# Interface mutations in a minibinder against a pyridoxamine 5'-phosphate oxidase domain protein

The target is a pyridoxamine 5'-phosphate oxidase N-terminal domain-containing protein from Acidobacteriota: MSKSLGDHLNDDLCRRLSGENLQPSADKVVLLATVDDRGRPHPAMLSYFEVVARDCCNIRMATYKSSRTTENIRRNGKATISVIDERVAYYIKGSVRELKREMRCAPQNSKLNLRVEAVLADAANEEFEPGAYVSSGVTYHSPIRNEQLMKAREIINELLLDEDHGA

The starting design is a 67-residue minibinder: MKLEDFNYKAQELEKGQFRVLFLDKEGFIEAFVLLDKDGKPISVGRLSEEISKEEAERIAREAWEKR

The two are predicted to dock like this:
């Protein structure tokens, strides 16, 4: 059962997507849905170091520049981010713009900005299913995680620090 | 390395949010503090273990007060 939380991130989402605490989130993923040229949802997984809230209205993302996900964004600019973890499920809807085709620290990635338009919190209906909650999110294993975490700091740096011209 | 050895950059953000970035001499973010519209910390990110959370929050609050 979804409840609207308005048109900007709450504090919990700002913390979850802040780029802090990378080690506890190292194996977790955020889901990203875009719309393909036939109107169908196209899902992808992003690591928490590839999705960083600049503020409560703007989320910066690093996506593969030649991916179907990025092509869909260039075509129609619509996306939903799902943040699902223990006891939470958030759906963040917005319009996405490409800020850079190639990130300096990761030339395979494009830098994108999602402008938050709607935030939903999905929870069990307490009347019909009291005490129900999300028990876990999706986790991702990589044997090169340490190398990815070293690169993660550079990615977060470029997502947050560069000039803001996506308004 | 001490927190006073970093350069910092303050950013006024939407909805009254305020962020202080702590930069090393090469311009990389080593820490950041996000504050709400009332100057309360929402998050403190440390990309390096060399920076005290409490010191980062103190400096960010001071920057917010001088905004």
């Amino acid at each position: 059962m979804s409840k609207s939380l308005g048109d900007h991130l709450n504090d919990d989402l700002c913390r979850r997507l802040s780029g802090e605490n990378l080690q506890p989130s190292a194996d977790k993923v955020v889901l990203l849905a875009t719309v393909d040229d036939r109107g169908r949802p196209h899902p992808a997984m992003l690591s928490y170091f590839e999705v960083v809230a600049r503020d409560c209205c703007n989320i910066r993302m690093a996506t593969y520049k030649s991916s179907r996900t990025t092509e869909n964004i260039r075509r129609n600019g619509k996306a939903t981010i799902s943040v699902i973890d223990e006891r939470v499920a958030y759906y963040i809807k917005g319009s996405v713009r490409e800020l850079k085709r190639e990130m300096r620290c990761a030339p395979q990635n494009s830098k994108l900005n999602l402008r938050v338009e709607a935030v939903l919190a999905d929870a069990a209906n307490e009347e019909f299913e009291p005490g129900a909650y999300v028990s876990s999110g999706v986790t991702y294993h990589s044997p090169i995680r340490n190398e990815q975490l070293m690169k993660a700091r550079e990615i977060i740096n470029e997502l947050l620090l560069d000039e803001d011209h996506g308004a | 390395m001490k927190l006073e050895d970093f350069n910092y950059k303050a950013q006024e953000l939407e909805k009254g949010q305020f962020r202080v970035l702590f930069l090393d001499k090469e311009g990389f973010i080593e820490a950041f503090v996000l504050l709400d519209k009332d100057g309360k910390p929402i998050s403190v990110g440390r990309l390096s273990e060399e920076i005290s959370k409490e010191e980062a929050e103190r400096i960010a609050r001071e920057a917010w007060e001088k905004r």

The site comprises target residues D7 to E20, the segment A53 to N58 with nearby R115, and a C-terminal helix and loop spanning R153 to D162. The binder faces it with four strands and their loops. All structures are predictions, and every effect on binding is computed from them rather than measured. Each variant is made from, and compared with, the best design so far.

## Binder strands 1 and 4

The E14G mutation gives a far looser predicted hold on the target and is discarded. Binder E14, on strand 1, forms a salt bridge with target R115, hydrogen bonds to D55 and N58, and rests against C57. With glycine, the complex cannot be modelled reliably, plausibly because the charge pair is gone and the strand is more flexible.

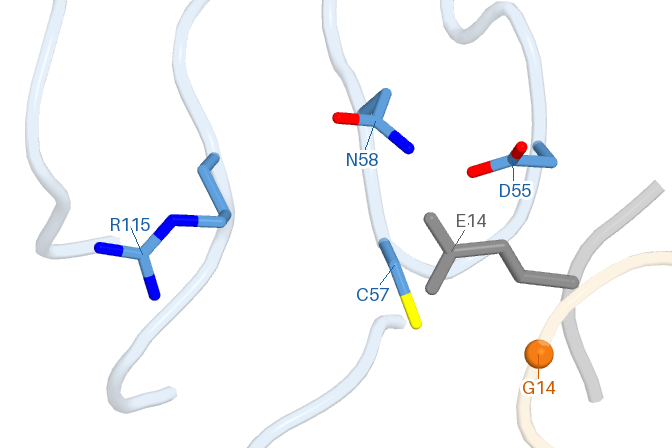
Close-up of E14G, with the old side chain in gray, the new residue in orange, and target D55, C57, N58 and R115 in blue. In every panel, a dashed line is a polar contact in that particular model; a bond that most other predictions lack is treated as absent in the text.

With Q11E/I42V, the predicted interaction is reinforced, and both mutations are carried forward. Binder Q11 only grazes target L160, whereas E11 forms a salt bridge with target R54, despite lying near acidic D162. On strand 4, V42 keeps the contact with target D11 and adds C14. Binder K15 and R19 also gain salt bridges to target D7 and D162, respectively. This variant alone cannot apportion the benefit.

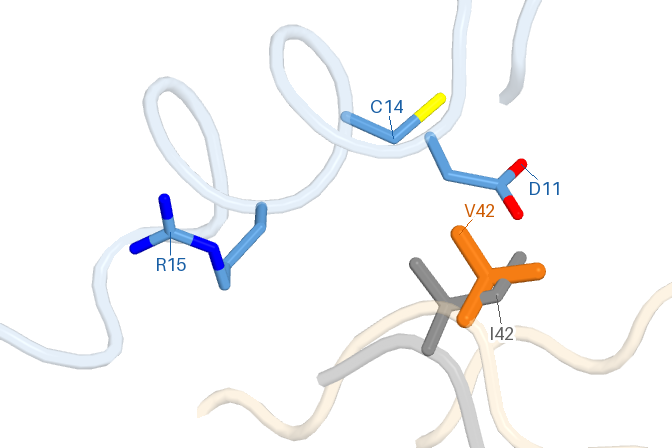
Close-up of I42V with target D11, C14 and R15.

The E14N variant is predicted to bind far less strongly than the best design so far and is dropped. Asparagine still touches target C57 but loses the salt bridge to R115, and binder R19 loses its bridge to target D162. Together with E14G, this suggests that position 14 needs its negative charge.

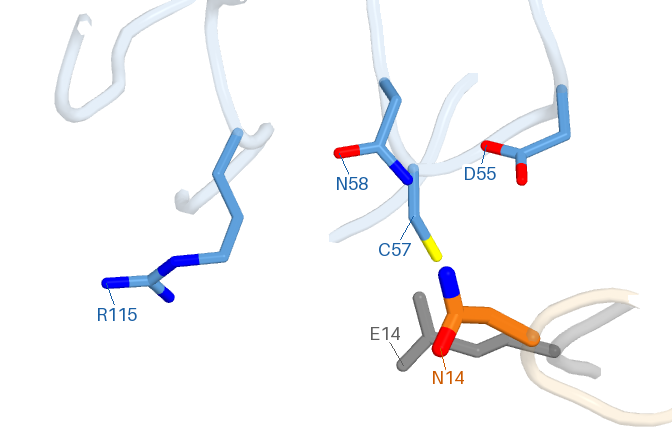
Close-up of E14N with target D55, C57, N58 and R115.

For F28K/V42T, predicted binding holds about level, and the pair is not adopted. Binder loop residue F28 lies against target R153, E154 and N157, while K28 only brushes N157. The more polar T42 retains target D11 but loses C14, whose backbone now hydrogen bonds to binder S43. The mutations could each be neutral or could offset one another.

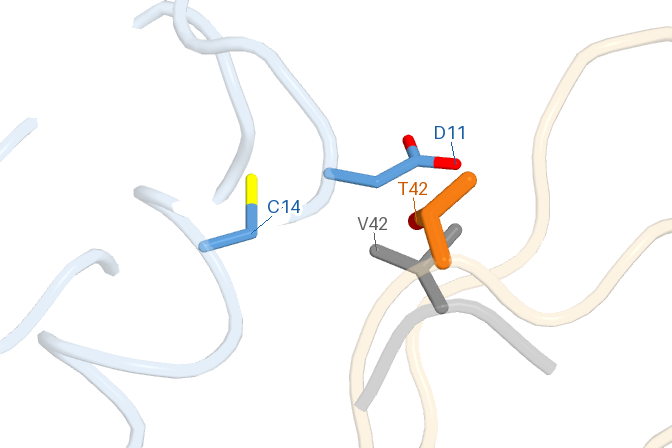
Close-up of V42T with target D11 and C14.

The G45Q mutation makes the modelled hold much looser and is rejected. Binder G45, on strand 4, scarcely reaches target S18 and E20. Glutamine presses against target G19 and E20, while binder L34 loses contact with target D55. There may be too little room beside this target loop for a long side chain.

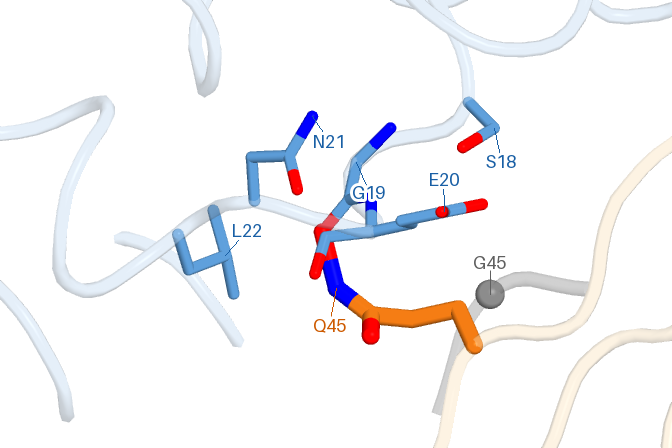
Close-up of G45Q with target S18, G19, E20, N21 and L22.

## The binder's sheet face and adjoining loop

Owing to F32M, the computed interaction is strengthened, and this becomes the best design so far. Binder F32, on strand 3, touches target S18 and L160; methionine keeps only L160. Binder R46 gains a backbone hydrogen bond and a salt bridge to target E20, and binder S43 gains contact with target C14. A flexible side chain in place of the ring may let strand 4 settle against the target.

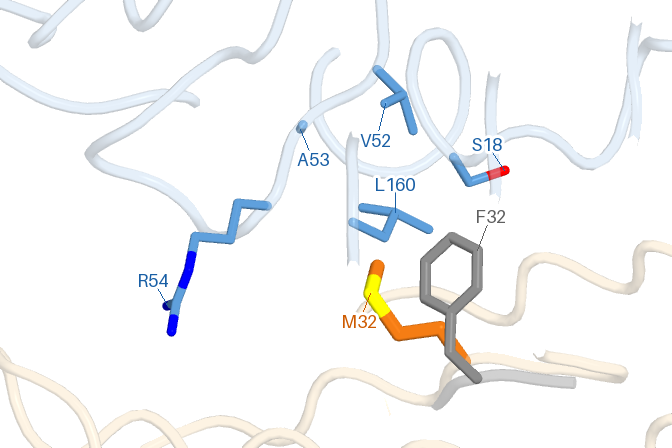
Close-up of F32M with target S18, V52, A53, R54 and L160.

The V42I variant is expected to bind less strongly than the best design so far, so valine stays. Both side chains touch target D11 and C14, and the contacts do not explain the difference. This reversion does isolate position 42, showing a predicted preference for valine in this background.

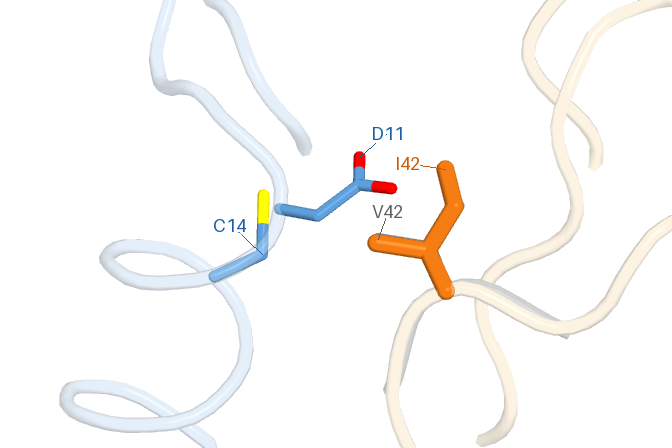
Close-up of V42I with target D11 and C14.

For L47D, predicted binding worsens sharply, and leucine is retained. Binder L47 sits in the loop after strand 4, against target R153 and I156. The aspartate variant has no dependable modelled placement, probably because a short, charged group suits neither isoleucine nor the aliphatic stem of arginine.

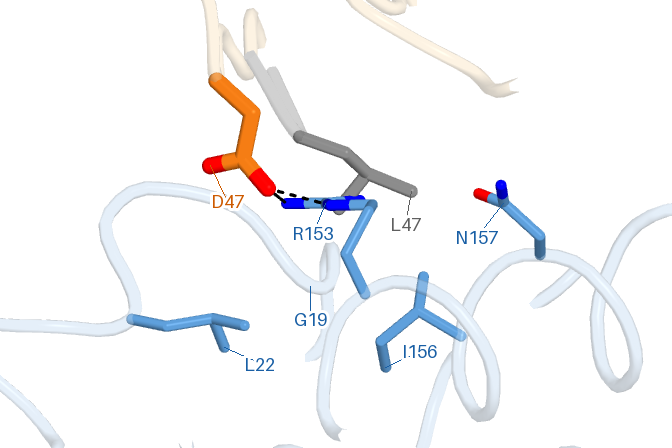
Close-up of L47D with target R153, I156 and N157.

## Binder strand 1 and the N-terminal loop

The E11N mutation leaves the predicted grip far looser and is set aside. The salt bridge from binder E11 to target R54 disappears, and asparagine finds no lasting contact. Binder R19 also loses its packing against target R54 and its hydrogen bond to the L160 backbone, suggesting that E11 helps organize its surroundings.

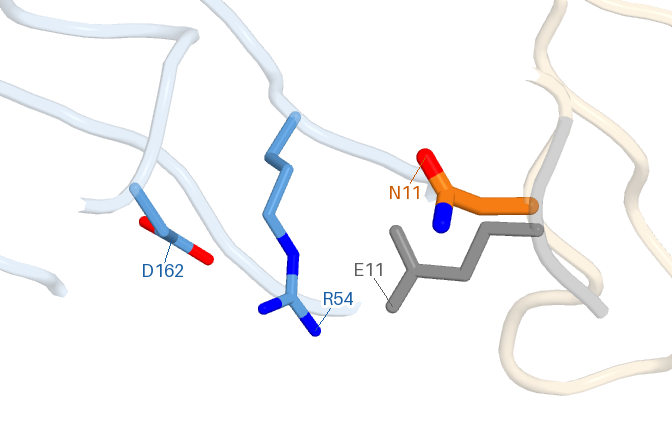
Close-up of E11N with target R54 and D162.

With E4K, the modelled interaction is essentially undisturbed, and the mutation is not kept. Neither residue at this N-terminal loop position of the binder makes persistent contact with the target, which probably explains why charge reversal is tolerated.

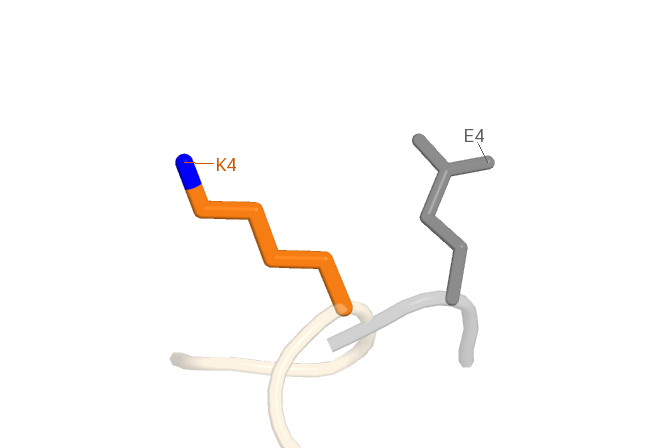
Close-up of E4K, with no target residue near enough to be drawn.

The E11Q variant appears in the predictions to bind far less strongly than the best design so far, so glutamate remains. Glutamine is similar in size but neutral, and makes no stable contact in place of the bridge to target R54. The bridges from binder K15 and R46 to target D7 and E20 also vanish. This reversion points to charge as the useful property at position 11.

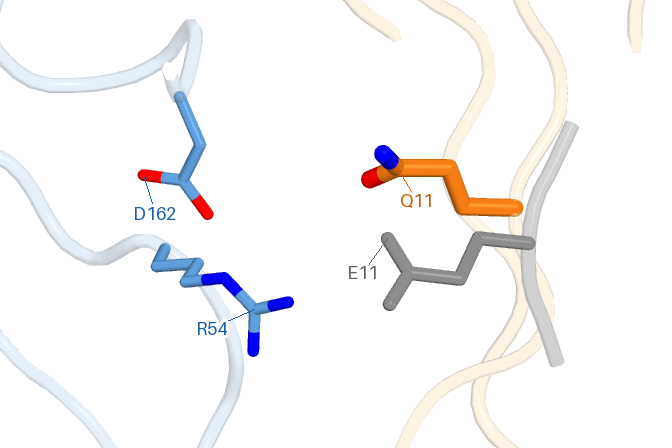
Close-up of E11Q with target R54 and D162.

For L13Y, computed binding deteriorates greatly, and the mutation is discarded. Binder L13, on strand 1, rests against target D55, whereas the tyrosine variant cannot be placed with confidence. The larger ring may not fit against this segment of the target.

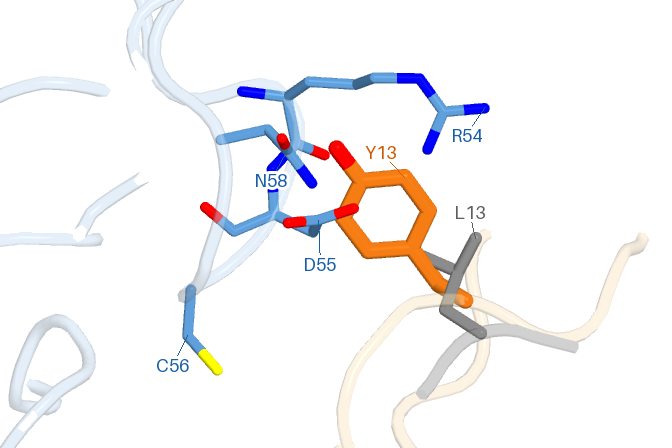
Close-up of L13Y, laid onto the earlier design's pose, with target R54, D55, C56 and N58.

The E11Y mutation greatly loosens the predicted hold and is dropped. Tyrosine only skims target R54, L161 and D162, without the salt bridge to R54. Binder R19 gains hydrogen bonds to the backbone of target A53 and R54, but binder K15 loses its bridge to target D7. Aromatic bulk apparently cannot replace the charge.

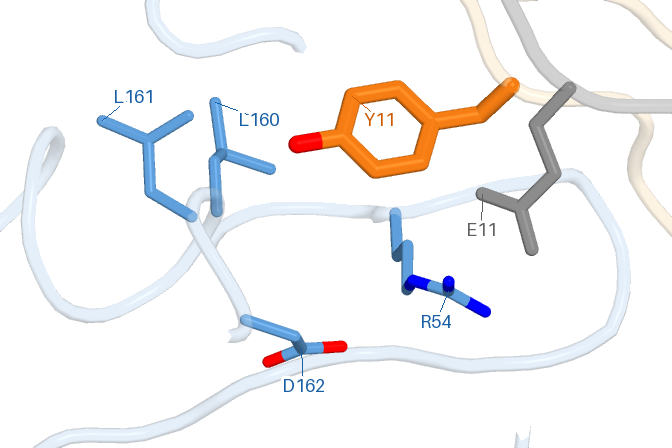
Close-up of E11Y with target R54, L160, L161 and D162.

With E11H, the predicted interaction is severely undermined, and glutamate again stays. Histidine, likely neutral here, loses the bridge to target R54 and establishes no consistent contact of its own. Binder R46 also loses its bridge to target E20. The result fits a need for an acidic side chain at position 11.

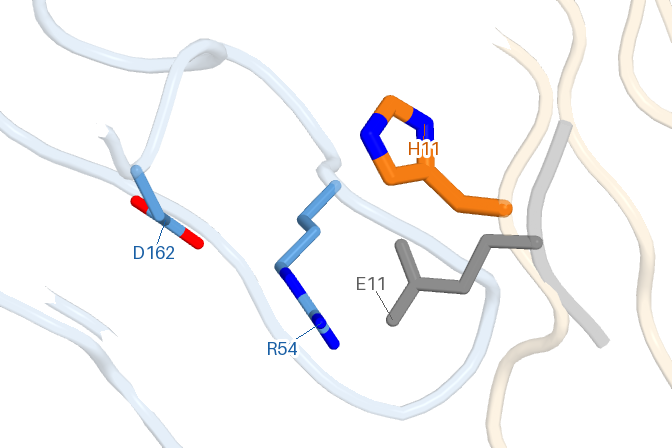
Close-up of E11H with target R54 and D162.

## The target's C-terminal helix and the loops of the site

The L21I/M32Y variant is predicted to bind less strongly than the best design so far, and neither mutation is retained. On binder strand 2, I21 makes fuller contact with target L161 than leucine does. Binder Y32 keeps target L160 and adds packing and a hydrogen bond at S18, but binder R46 loses its backbone hydrogen bond to target E20. A ring at position 32 may again hinder strand 4, although the two mutations are not separated.

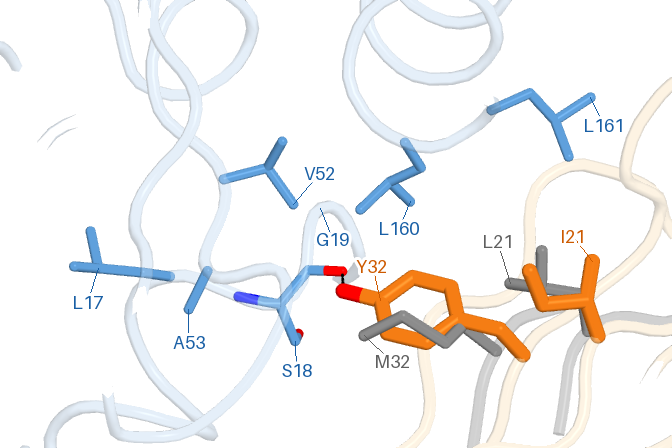
Close-up of L21I/M32Y with target S18, G19, L160 and L161.

For F28K alone, predicted binding improves, and the mutation is carried forward. Binder F28 lies against target R153 and N157, whereas lysine merely grazes N157, so the contacts offer no clear explanation. V42T may have masked this gain earlier, but that variant also had phenylalanine at position 32.

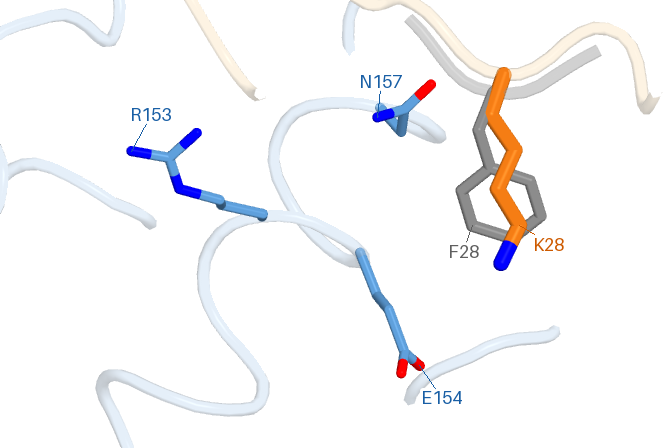
Close-up of F28K with target R153, E154 and N157.

The E11R mutation yields a far looser computed hold and is rejected. Binder E11 pairs with target R54, whereas the arginine variant gives no reliable bound arrangement. Repulsion from R54 is a likely cause, and nearby target D162 apparently offers no adequate alternative partner.

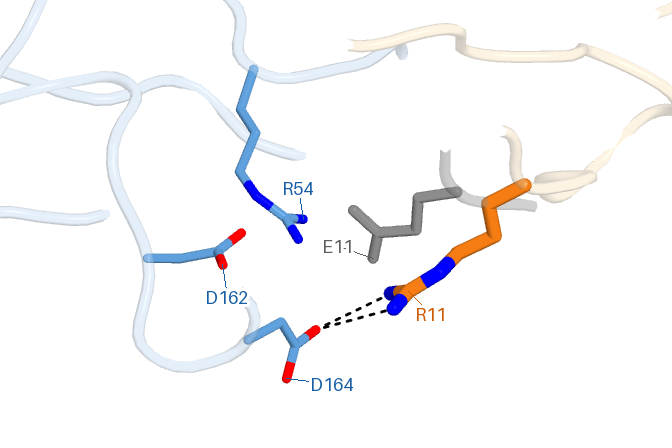
Close-up of E11R with target R54, D162 and D164.

With R46P, the predicted interaction is about as strong as before, and arginine is kept. Binder R46, on strand 4, gives up its salt bridge and backbone hydrogen bond to target E20, and proline instead meets target I156 and L160. Binder L47 loses its packing against that helix, while binder K53 takes over the bridge to target E20. These gains and losses may roughly cancel.

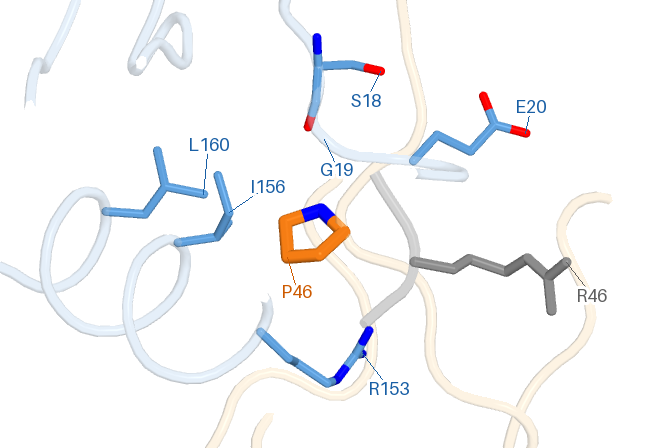
Close-up of R46P with target E20, R153, I156 and L160.

The K15L/R19Y variant is expected to bind far less strongly than the best design so far and is discarded. Binder loop residue K15 bridges to target D7 and touches H8, C56 and C57. On strand 2, binder R19 bridges to target D162, hydrogen bonds to the L160 backbone and lies against R54. The variant has no trustworthy modelled position. Removing two salt bridges is a plausible cause, but neither mutation can be blamed individually.

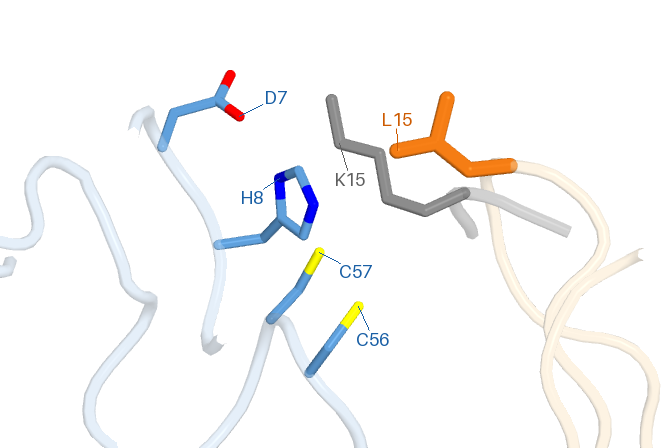
Close-up of K15L, laid onto the earlier design's pose, with target D7, H8, C56 and C57.

## The whole interface

The best design overall carries Q11E/F28K/F32M/I42V. It has a confidently modelled interface and is predicted to bind far better than the starting design.

Its sequence is: MKLEDFNYKAEELEKGQFRVLFLDKEGKIEAMVLLDKDGKPVSVGRLSEEISKEEAERIAREAWEKR

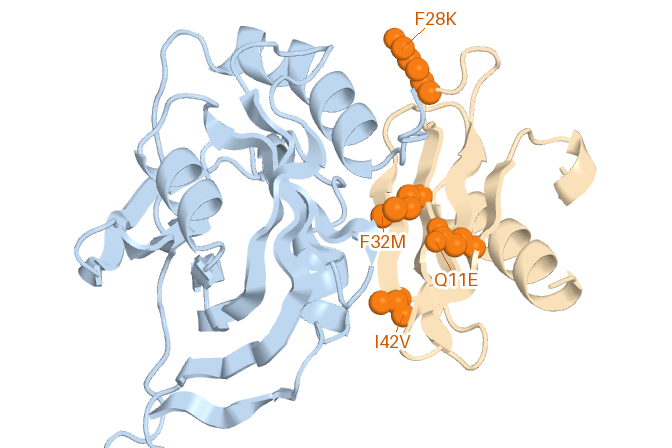
The whole final complex, with the target in pale blue, the binder in pale orange, and side chains that differ from the start as orange spheres.

The predictions favor a binder that complements this target's charges, above all with glutamates at positions 11 and 14 facing target R54 and R115. Binder K15 and R19 supply basic partners for target D7 and D162, although they are tested only together. Target E20 pairs with binder R46, for which binder K53 appears able to substitute.

For packing, the predictions favor moderately sized nonpolar side chains on the binder: L13 against target D55, L47 against I156, M32 against L160, and V42 against D11 and C14. They also prefer glycine to glutamine at position 45 and, for unclear reasons, lysine to phenylalanine at position 28. They argue against removing the negative charge at 11 or 14, placing aspartate at 47 or tyrosine at 13, enlarging V42 to isoleucine and, less certainly, using any aromatic ring at 32.